Mutating a nanobody against a Pseudomonas ArsR family regulator

The target is an ArsR family transcriptional regulator from Pseudomonas.

Target sequence: MLPLTALANSDRLRLLYLLSQGERNGSDLESMLGIQQPTLSQHLTVLRREELVKTRREGRQVFNRISTPAALAVIQTLYDQFCAGEAP

Starting nanobody, numbered sequentially along the chain: QVQLQESGGGSVQPGGSLTLSCAASGYTSSIHAMGWFRQAPGKENEGVAAISIRTGDTTYADSVKGRFTISRDNAKDTVYLRMNSLKPEDTAIYYCASSLVFSRDKKFYKYWGQGTQVTVSS

Folding the sequences together gives this model.
Amino acid sequence: MLPLTALANSDRLRLLYLLSQGERNGSDLESMLGIQQPTLSQHLTVLRREELVKTRREGRQVFNRISTPAALAVIQTLYDQFCAGEAP
Amino acid sequence: QVQLQESGGGSVQPGGSLTLSCAASGYTSSIHAMGWFRQAPGKENEGVAAISIRTGDTTYADSVKGRFTISRDNAKDTVYLRMNSLKPEDTAIYYCASSLVFSRDKKFYKYWGQGTQVTVSS
Repeated sequence: MLPLTALANSDRLRLLYLLSQGERNGSDLESMLGIQQPTLSQHLTVLRREELVKTRREGRQVFNRISTPAALAVIQTLYDQFCAGEAP
Repeated sequence: QVQLQESGGGSVQPGGSLTLSCAASGYTSSIHAMGWFRQAPGKENEGVAAISIRTGDTTYADSVKGRFTISRDNAKDTVYLRMNSLKPEDTAIYYCASSLVFSRDKKFYKYWGQGTQVTVSS
């Protein structure tokens, strides 16, 4: 079940948009979204608690990713309709 | 629903300078980053510079570092690309674009301007 309440925040939606395009560590997320700590960690905690985001470790970095195919499909659809463009 | 309009393109001699402008209109509250991209004949579209509207952070392609500067005015709706020490290799159509994320990767950019030609030749 997709937890719609977790999606009702624009910064969390941007976070999910970015993660729909690939795994990212926290430093990349801060930089690309312009979201500073502790706010980024709070958003990731919400998304992990709702099972929208999982983590994996690669060396010393922790990467975040969309956790379920259903969430990925919905977020990808939203991205395609509202965020994706066509470069010239 | 964002419209982007570039201006400031033209022809200059090698070593010259130009400043490009990009004015954004429409739903500009959705803009979190703006970037400049260029496409030369026979080459792929290249991310030249980007600026985060939220943080002011900037990033540049290696080929333009030290010569180009991206900036924005006090209002968040206009960005500039100051191009110094121009070379023939900088000849391209330059596009302004806007995004929800700070990146030089064109895949993150939804809205694009019409392009402005920059020609550097002797």

All structures and outcomes here are computed predictions, not laboratory measurements.

The first candidate mutates Lys107 to Arg and Phe108 to Tyr in the nanobody's CDR3 loop, and predicted binding is weaker. Tyr108 still lies against the target's Leu18, Gln21 and Met32 and adds a hydrogen bond to its Arg24, but Arg107 loses a backbone hydrogen bond to target Tyr79. Either mutation could be responsible, and the starting design remains the parent sequence.

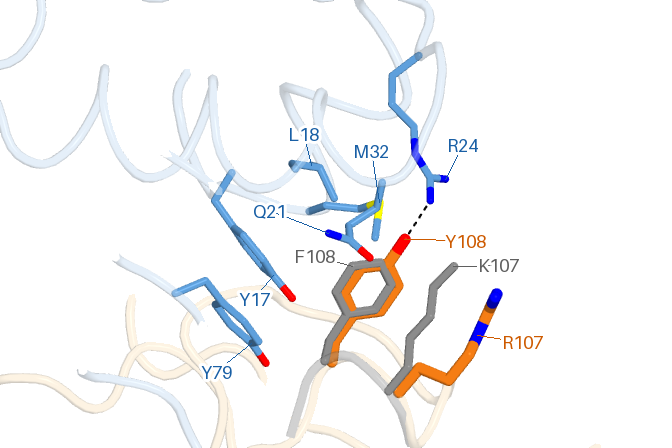
Lys107 to Arg and Phe108 to Tyr near target Leu18, Arg24 and Tyr79, with old side chains gray, new ones orange and target residues blue. Here and below, any dashes link polar atoms that lie close in one sampled model; the discussion ignores those that don't recur across predictions.

Combining Arg54 to Gly in CDR2 with Val101 to Ile and Tyr109 to His in CDR3 is predicted to stabilize the complex. Gly54 gives up a salt bridge to target Asp11 but removes a positive charge near target Arg14. Ile101 extends valine's hydrophobic contact from target Met32 to Leu18, while His109 only grazes the target. The credit cannot be divided, and all three enter the parent sequence.

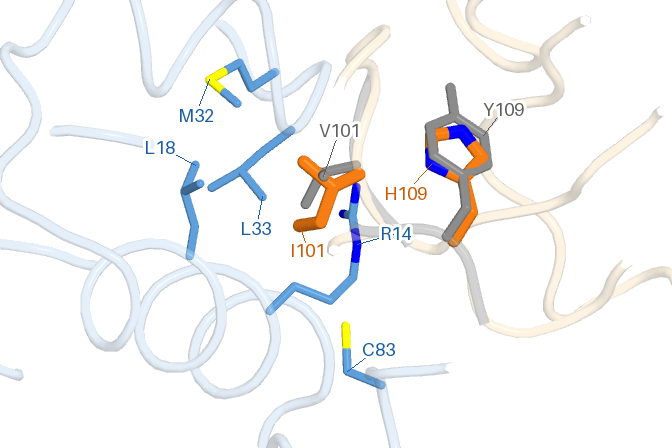
Val101 to Ile and Tyr109 to His, with target Leu18, Met32 and Cys83.

With Thr55 to Tyr, Ser103 to Ala and Phe108 to Ala, predicted binding is much weaker, and no reliable binding arrangement emerges. Thr55 and Ser103 were peripheral, whereas Phe108 rested against target Leu18, Gln21, Met32 and Tyr79. Losing that ring is a likely cause, though it is not isolated.

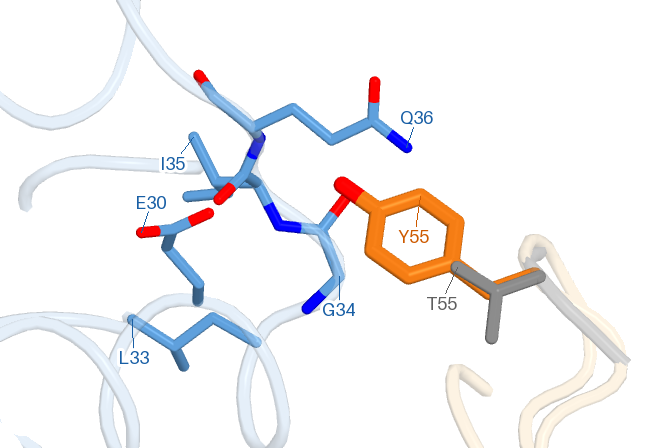
Thr55 to Tyr, overlaid on the parent's pose near target Leu33, Gly34 and Ile35.

Mutating Ser52 to Asn in CDR2 leaves predicted binding about the same. Serine had no consistent contact, and the longer asparagine merely brushes target Ser31 and Gly34. The parent sequence keeps serine.

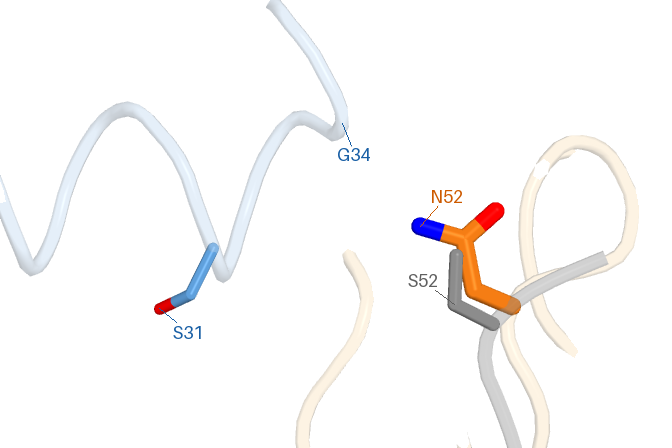
Ser52 to Asn beside target Ser31 and Gly34.

Ile101 to Tyr with Phe102 to Val is predicted to destabilize the complex. Tyr101 reaches further and hydrogen bonds to the backbone of target Arg14 and Leu18. Val102 keeps the backbone hydrogen bond to target Met32 but loses phenylalanine's packing there, and the nanobody's Phe108 loses its packing against target Tyr79. Such losses may outweigh the new bonds.

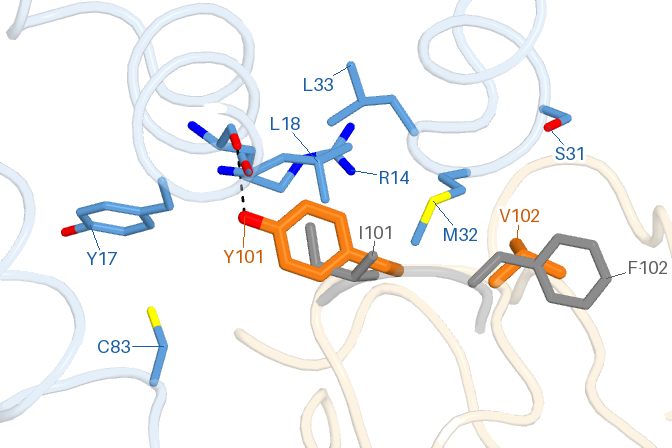
Ile101 to Tyr and Phe102 to Val, with target Arg14, Leu18 and Met32.

The next candidate carries Ile101 to Leu, Phe108 to Ile and His109 to Arg, and its predicted binding is far weaker. It cannot be placed on the target with confidence. Ile101 and Phe108 both met target Leu18 and Met32, and their replacements are still hydrophobic, so this patch may be selective about shape. The new charge at 109 could also contribute.

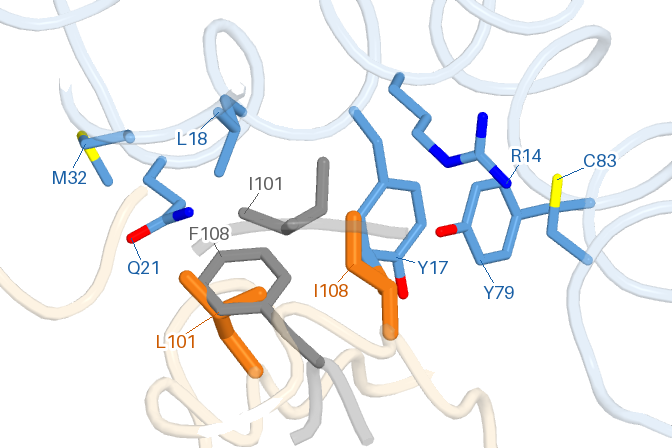
Ile101 to Leu and Phe108 to Ile, with target Leu18, Met32 and Tyr79.

Together, His32 to Asp in CDR1, Phe102 to Tyr and Lys110 to Val are predicted to destabilize the complex severely, leaving its geometry uncertain. His32 lay against target Arg14, so an acid might seem a natural partner. But the candidate also alters the ring on target Met32 and shortens the side chain along target Phe82 and Cys83, and any of these changes could be costly.

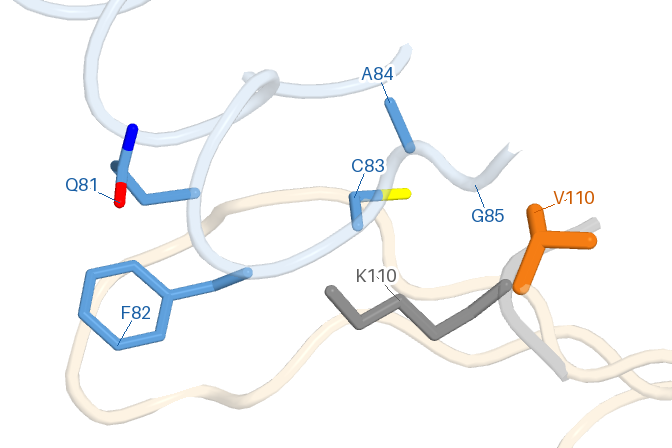
Lys110 to Val, overlaid on the parent's pose near target Gln81, Phe82 and Cys83.

After His32 to Gln, Phe102 to Val and Lys107 to Gln, predicted binding is much weaker. The new contacts cannot be trusted, but the candidate lacks the rings that met target Arg14 and Met32, which suggests a loss of packing.

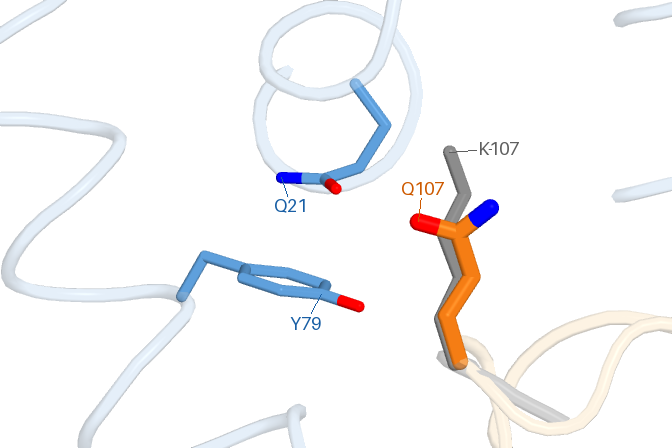
Lys107 to Gln, overlaid on the parent's pose beside target Gln21 and Tyr79.

Phe108 to Tyr on its own makes predicted binding weaker. Tyrosine again hydrogen bonds to target Arg24, but the ring no longer sits against target Tyr79. Accommodating the hydroxyl may shift the ring, so that an added hydrogen bond comes at the price of a poorer fit.

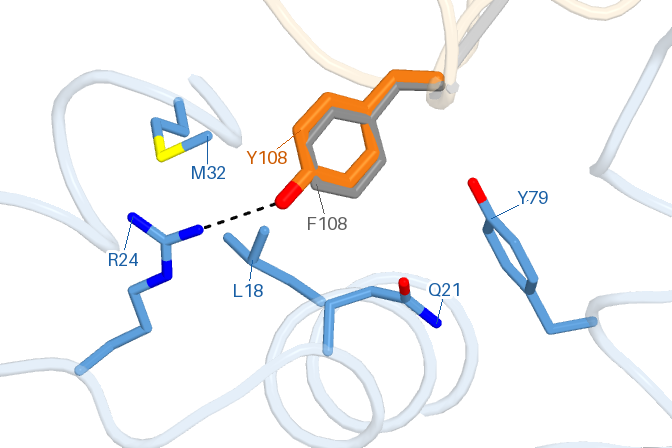
Phe108 to Tyr among target Leu18, Gln21, Arg24, Met32 and Tyr79.

Pairing Phe108 to Ile with Lys110 to Arg is predicted to destabilize the complex greatly, and yields no dependable structure. Hydrophobicity and charge are conserved, but a branched chain replaces the flat ring by target Tyr79, and a broader group replaces lysine's tip near target Phe82. Shape probably matters at one or both sites.

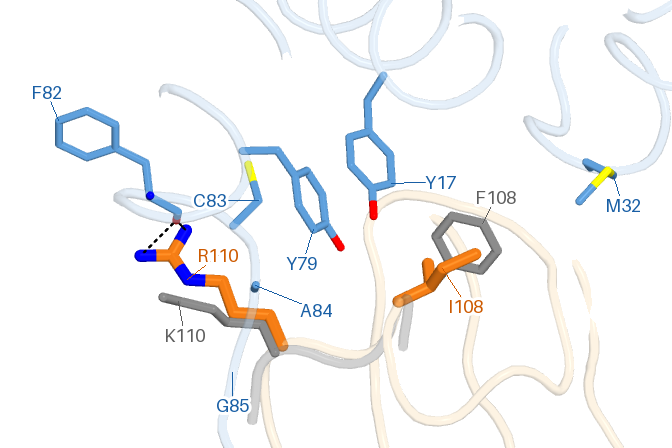
Phe108 to Ile and Lys110 to Arg, with target Met32, Tyr79 and Phe82.

For Lys107 to Asn plus His109 to Leu, predicted binding is far weaker, with no convincing placement on the target. Lys107 made a backbone hydrogen bond to target Tyr79 and His109 made only glancing contacts, which hardly explains so large a drop. Both flank Phe108, so a change in loop shape is possible.

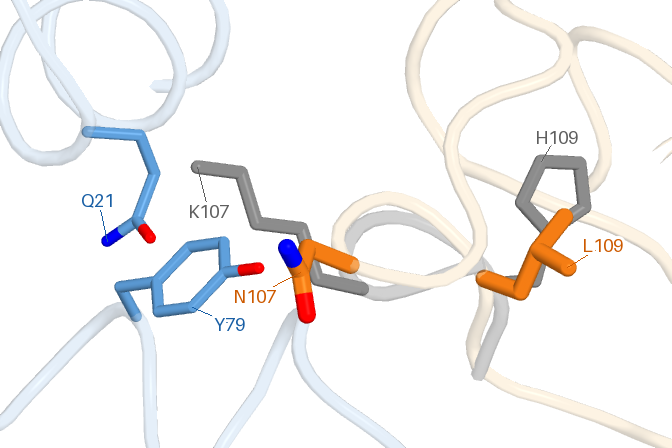
Lys107 to Asn and His109 to Leu, overlaid on the parent's pose near target Gln21 and Tyr79.

Ser103 to Asn in CDR3 is predicted to stabilize the complex and joins the parent sequence. Either side chain only skims target Met32. Meanwhile, the nanobody's Leu100 loses packing against target Cys83, and its Phe108 against target Met32, so the contacts do not explain the gain.

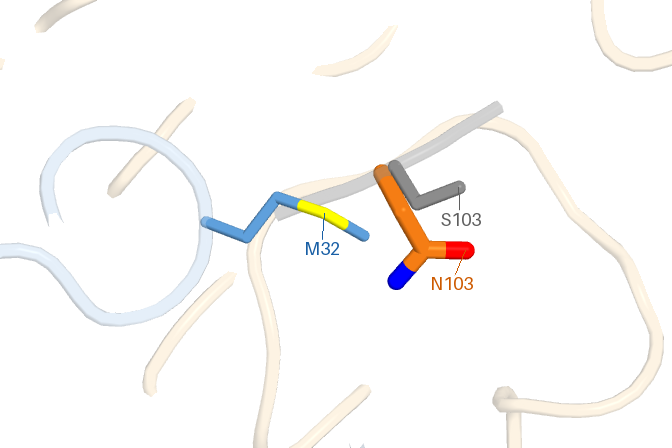
Ser103 to Asn beside target Met32.

A candidate with His32 to Phe, Lys106 to Asn and Phe108 to Gly has much weaker predicted binding and no well-defined complex. Glycine removes the ring that met target Leu18, Gln21 and Tyr79 and makes the backbone more flexible. That is a plausible cause, although the other mutations may share the blame.

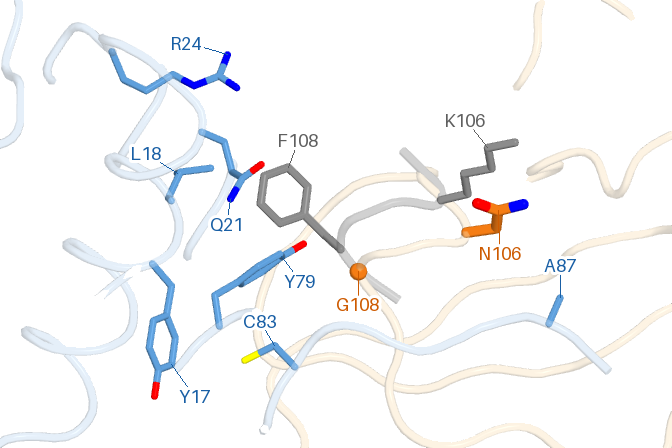
Phe108 to Gly and Lys106 to Asn, with target Leu18, Tyr79 and Ala87.

Ser52 to Asn comes up again, now alongside Asn103, and predicted binding is far weaker. Asn52 lightly touches target Ser31 where serine had no lasting contact, which does not account for the drop. The same mutation was neutral earlier, so its effect seems to depend on the surrounding sequence.

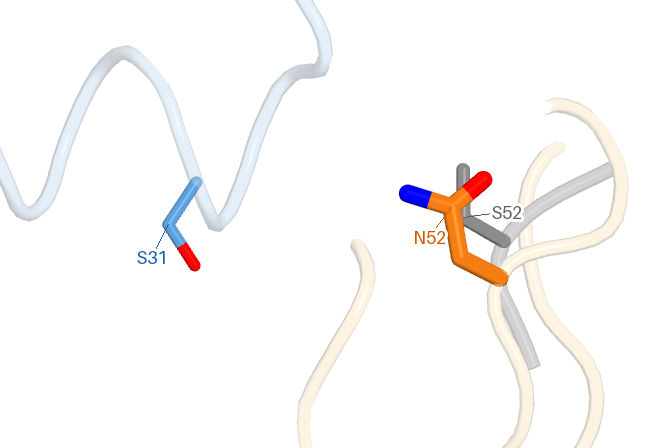
Ser52 to Asn beside target Ser31.

When Ser52 to Asn is paired with Gly54 to Arg, predicted binding is stronger, and both enter the parent sequence. Neither position had a consistent contact before. Now Asn52 grazes target Gly34, Arg54 still has no steady partner, and the nanobody's Phe108 gains packing against target Cys83. Only Arg54 separates this candidate from the previous one, so it makes the difference here, perhaps through loop conformation, since its original salt bridge does not return.

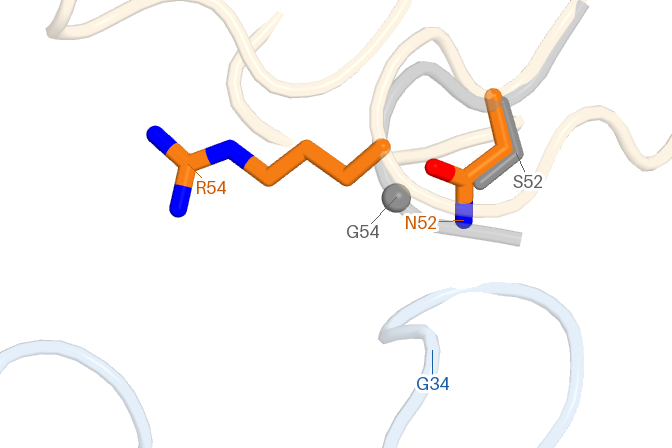
Ser52 to Asn and Gly54 to Arg near target Gly34.

Ile101 to Leu, Asn103 to Trp and Lys110 to Tyr are together predicted to destabilize the complex sharply, and the nanobody's placement becomes unreliable. Lys110 lay along target Phe82 and Ala84 and hydrogen bonded to the backbone of target Gln81 and Cys83. A rigid ring may fit that stretch poorly, though the changes near target Met32 could matter as much.

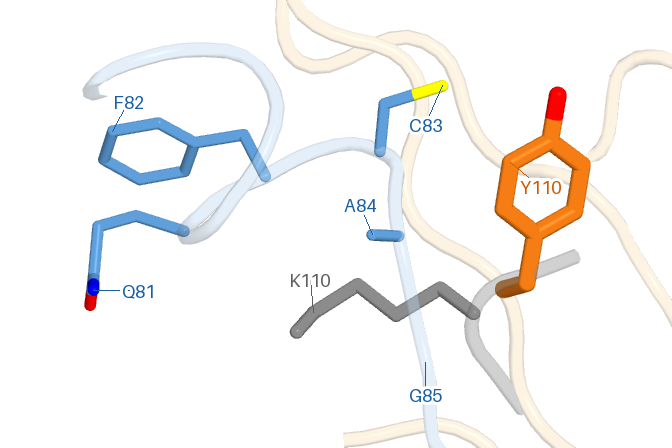
Lys110 to Tyr, overlaid on the parent's pose along target Gln81 through Gly85.

The best design overall is the candidate that paired Asn52 with the restored Arg54. It differs from the start by Ser52 to Asn, Val101 to Ile, Ser103 to Asn and Tyr109 to His. Its predicted binding is much stronger than the starting nanobody's, and its interface is modelled with confidence.

Final sequence: QVQLQESGGGSVQPGGSLTLSCAASGYTSSIHAMGWFRQAPGKENEGVAAINIRTGDTTYADSVKGRFTISRDNAKDTVYLRMNSLKPEDTAIYYCASSLIFNRDKKFHKYWGQGTQVTVSS

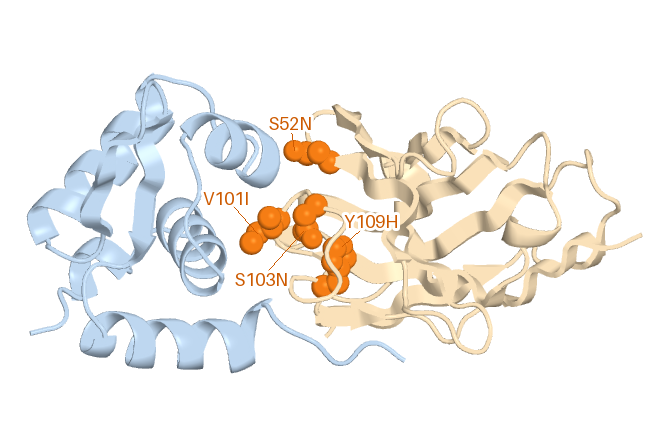
The whole final complex, with the target pale blue, the nanobody pale orange and side chains that differ from the start as orange spheres.

Against this target, the predictions favor a CDR3 that lays hydrophobic side chains on the helices. The nanobody's Leu100 meets target Arg14 and Tyr17, its Ile101 meets target Leu18 and Met32, and its Phe102 rests on target Met32. The clearest preference is for phenylalanine at 108, against target Leu18, Gln21, Tyr79 and Cys83. Toward the target's C-terminus, the nanobody's His109 and long, flexible Lys110 pair backbone to backbone with target Gly85 and Cys83, while the framework aromatics Tyr95 and Trp112 cover target Pro88. The predictions also favor keeping the nanobody's His32 by target Arg14 and its Lys107 by target Tyr79, though these were only mutated in combinations.

At the edge of the nanobody's interface, they favor Asn103, and Asn52 only together with Arg54. They disfavor trading ring packing for extra hydrogen bonds, and combinations that put a small or branched residue at 108 or replace Lys110, even with arginine.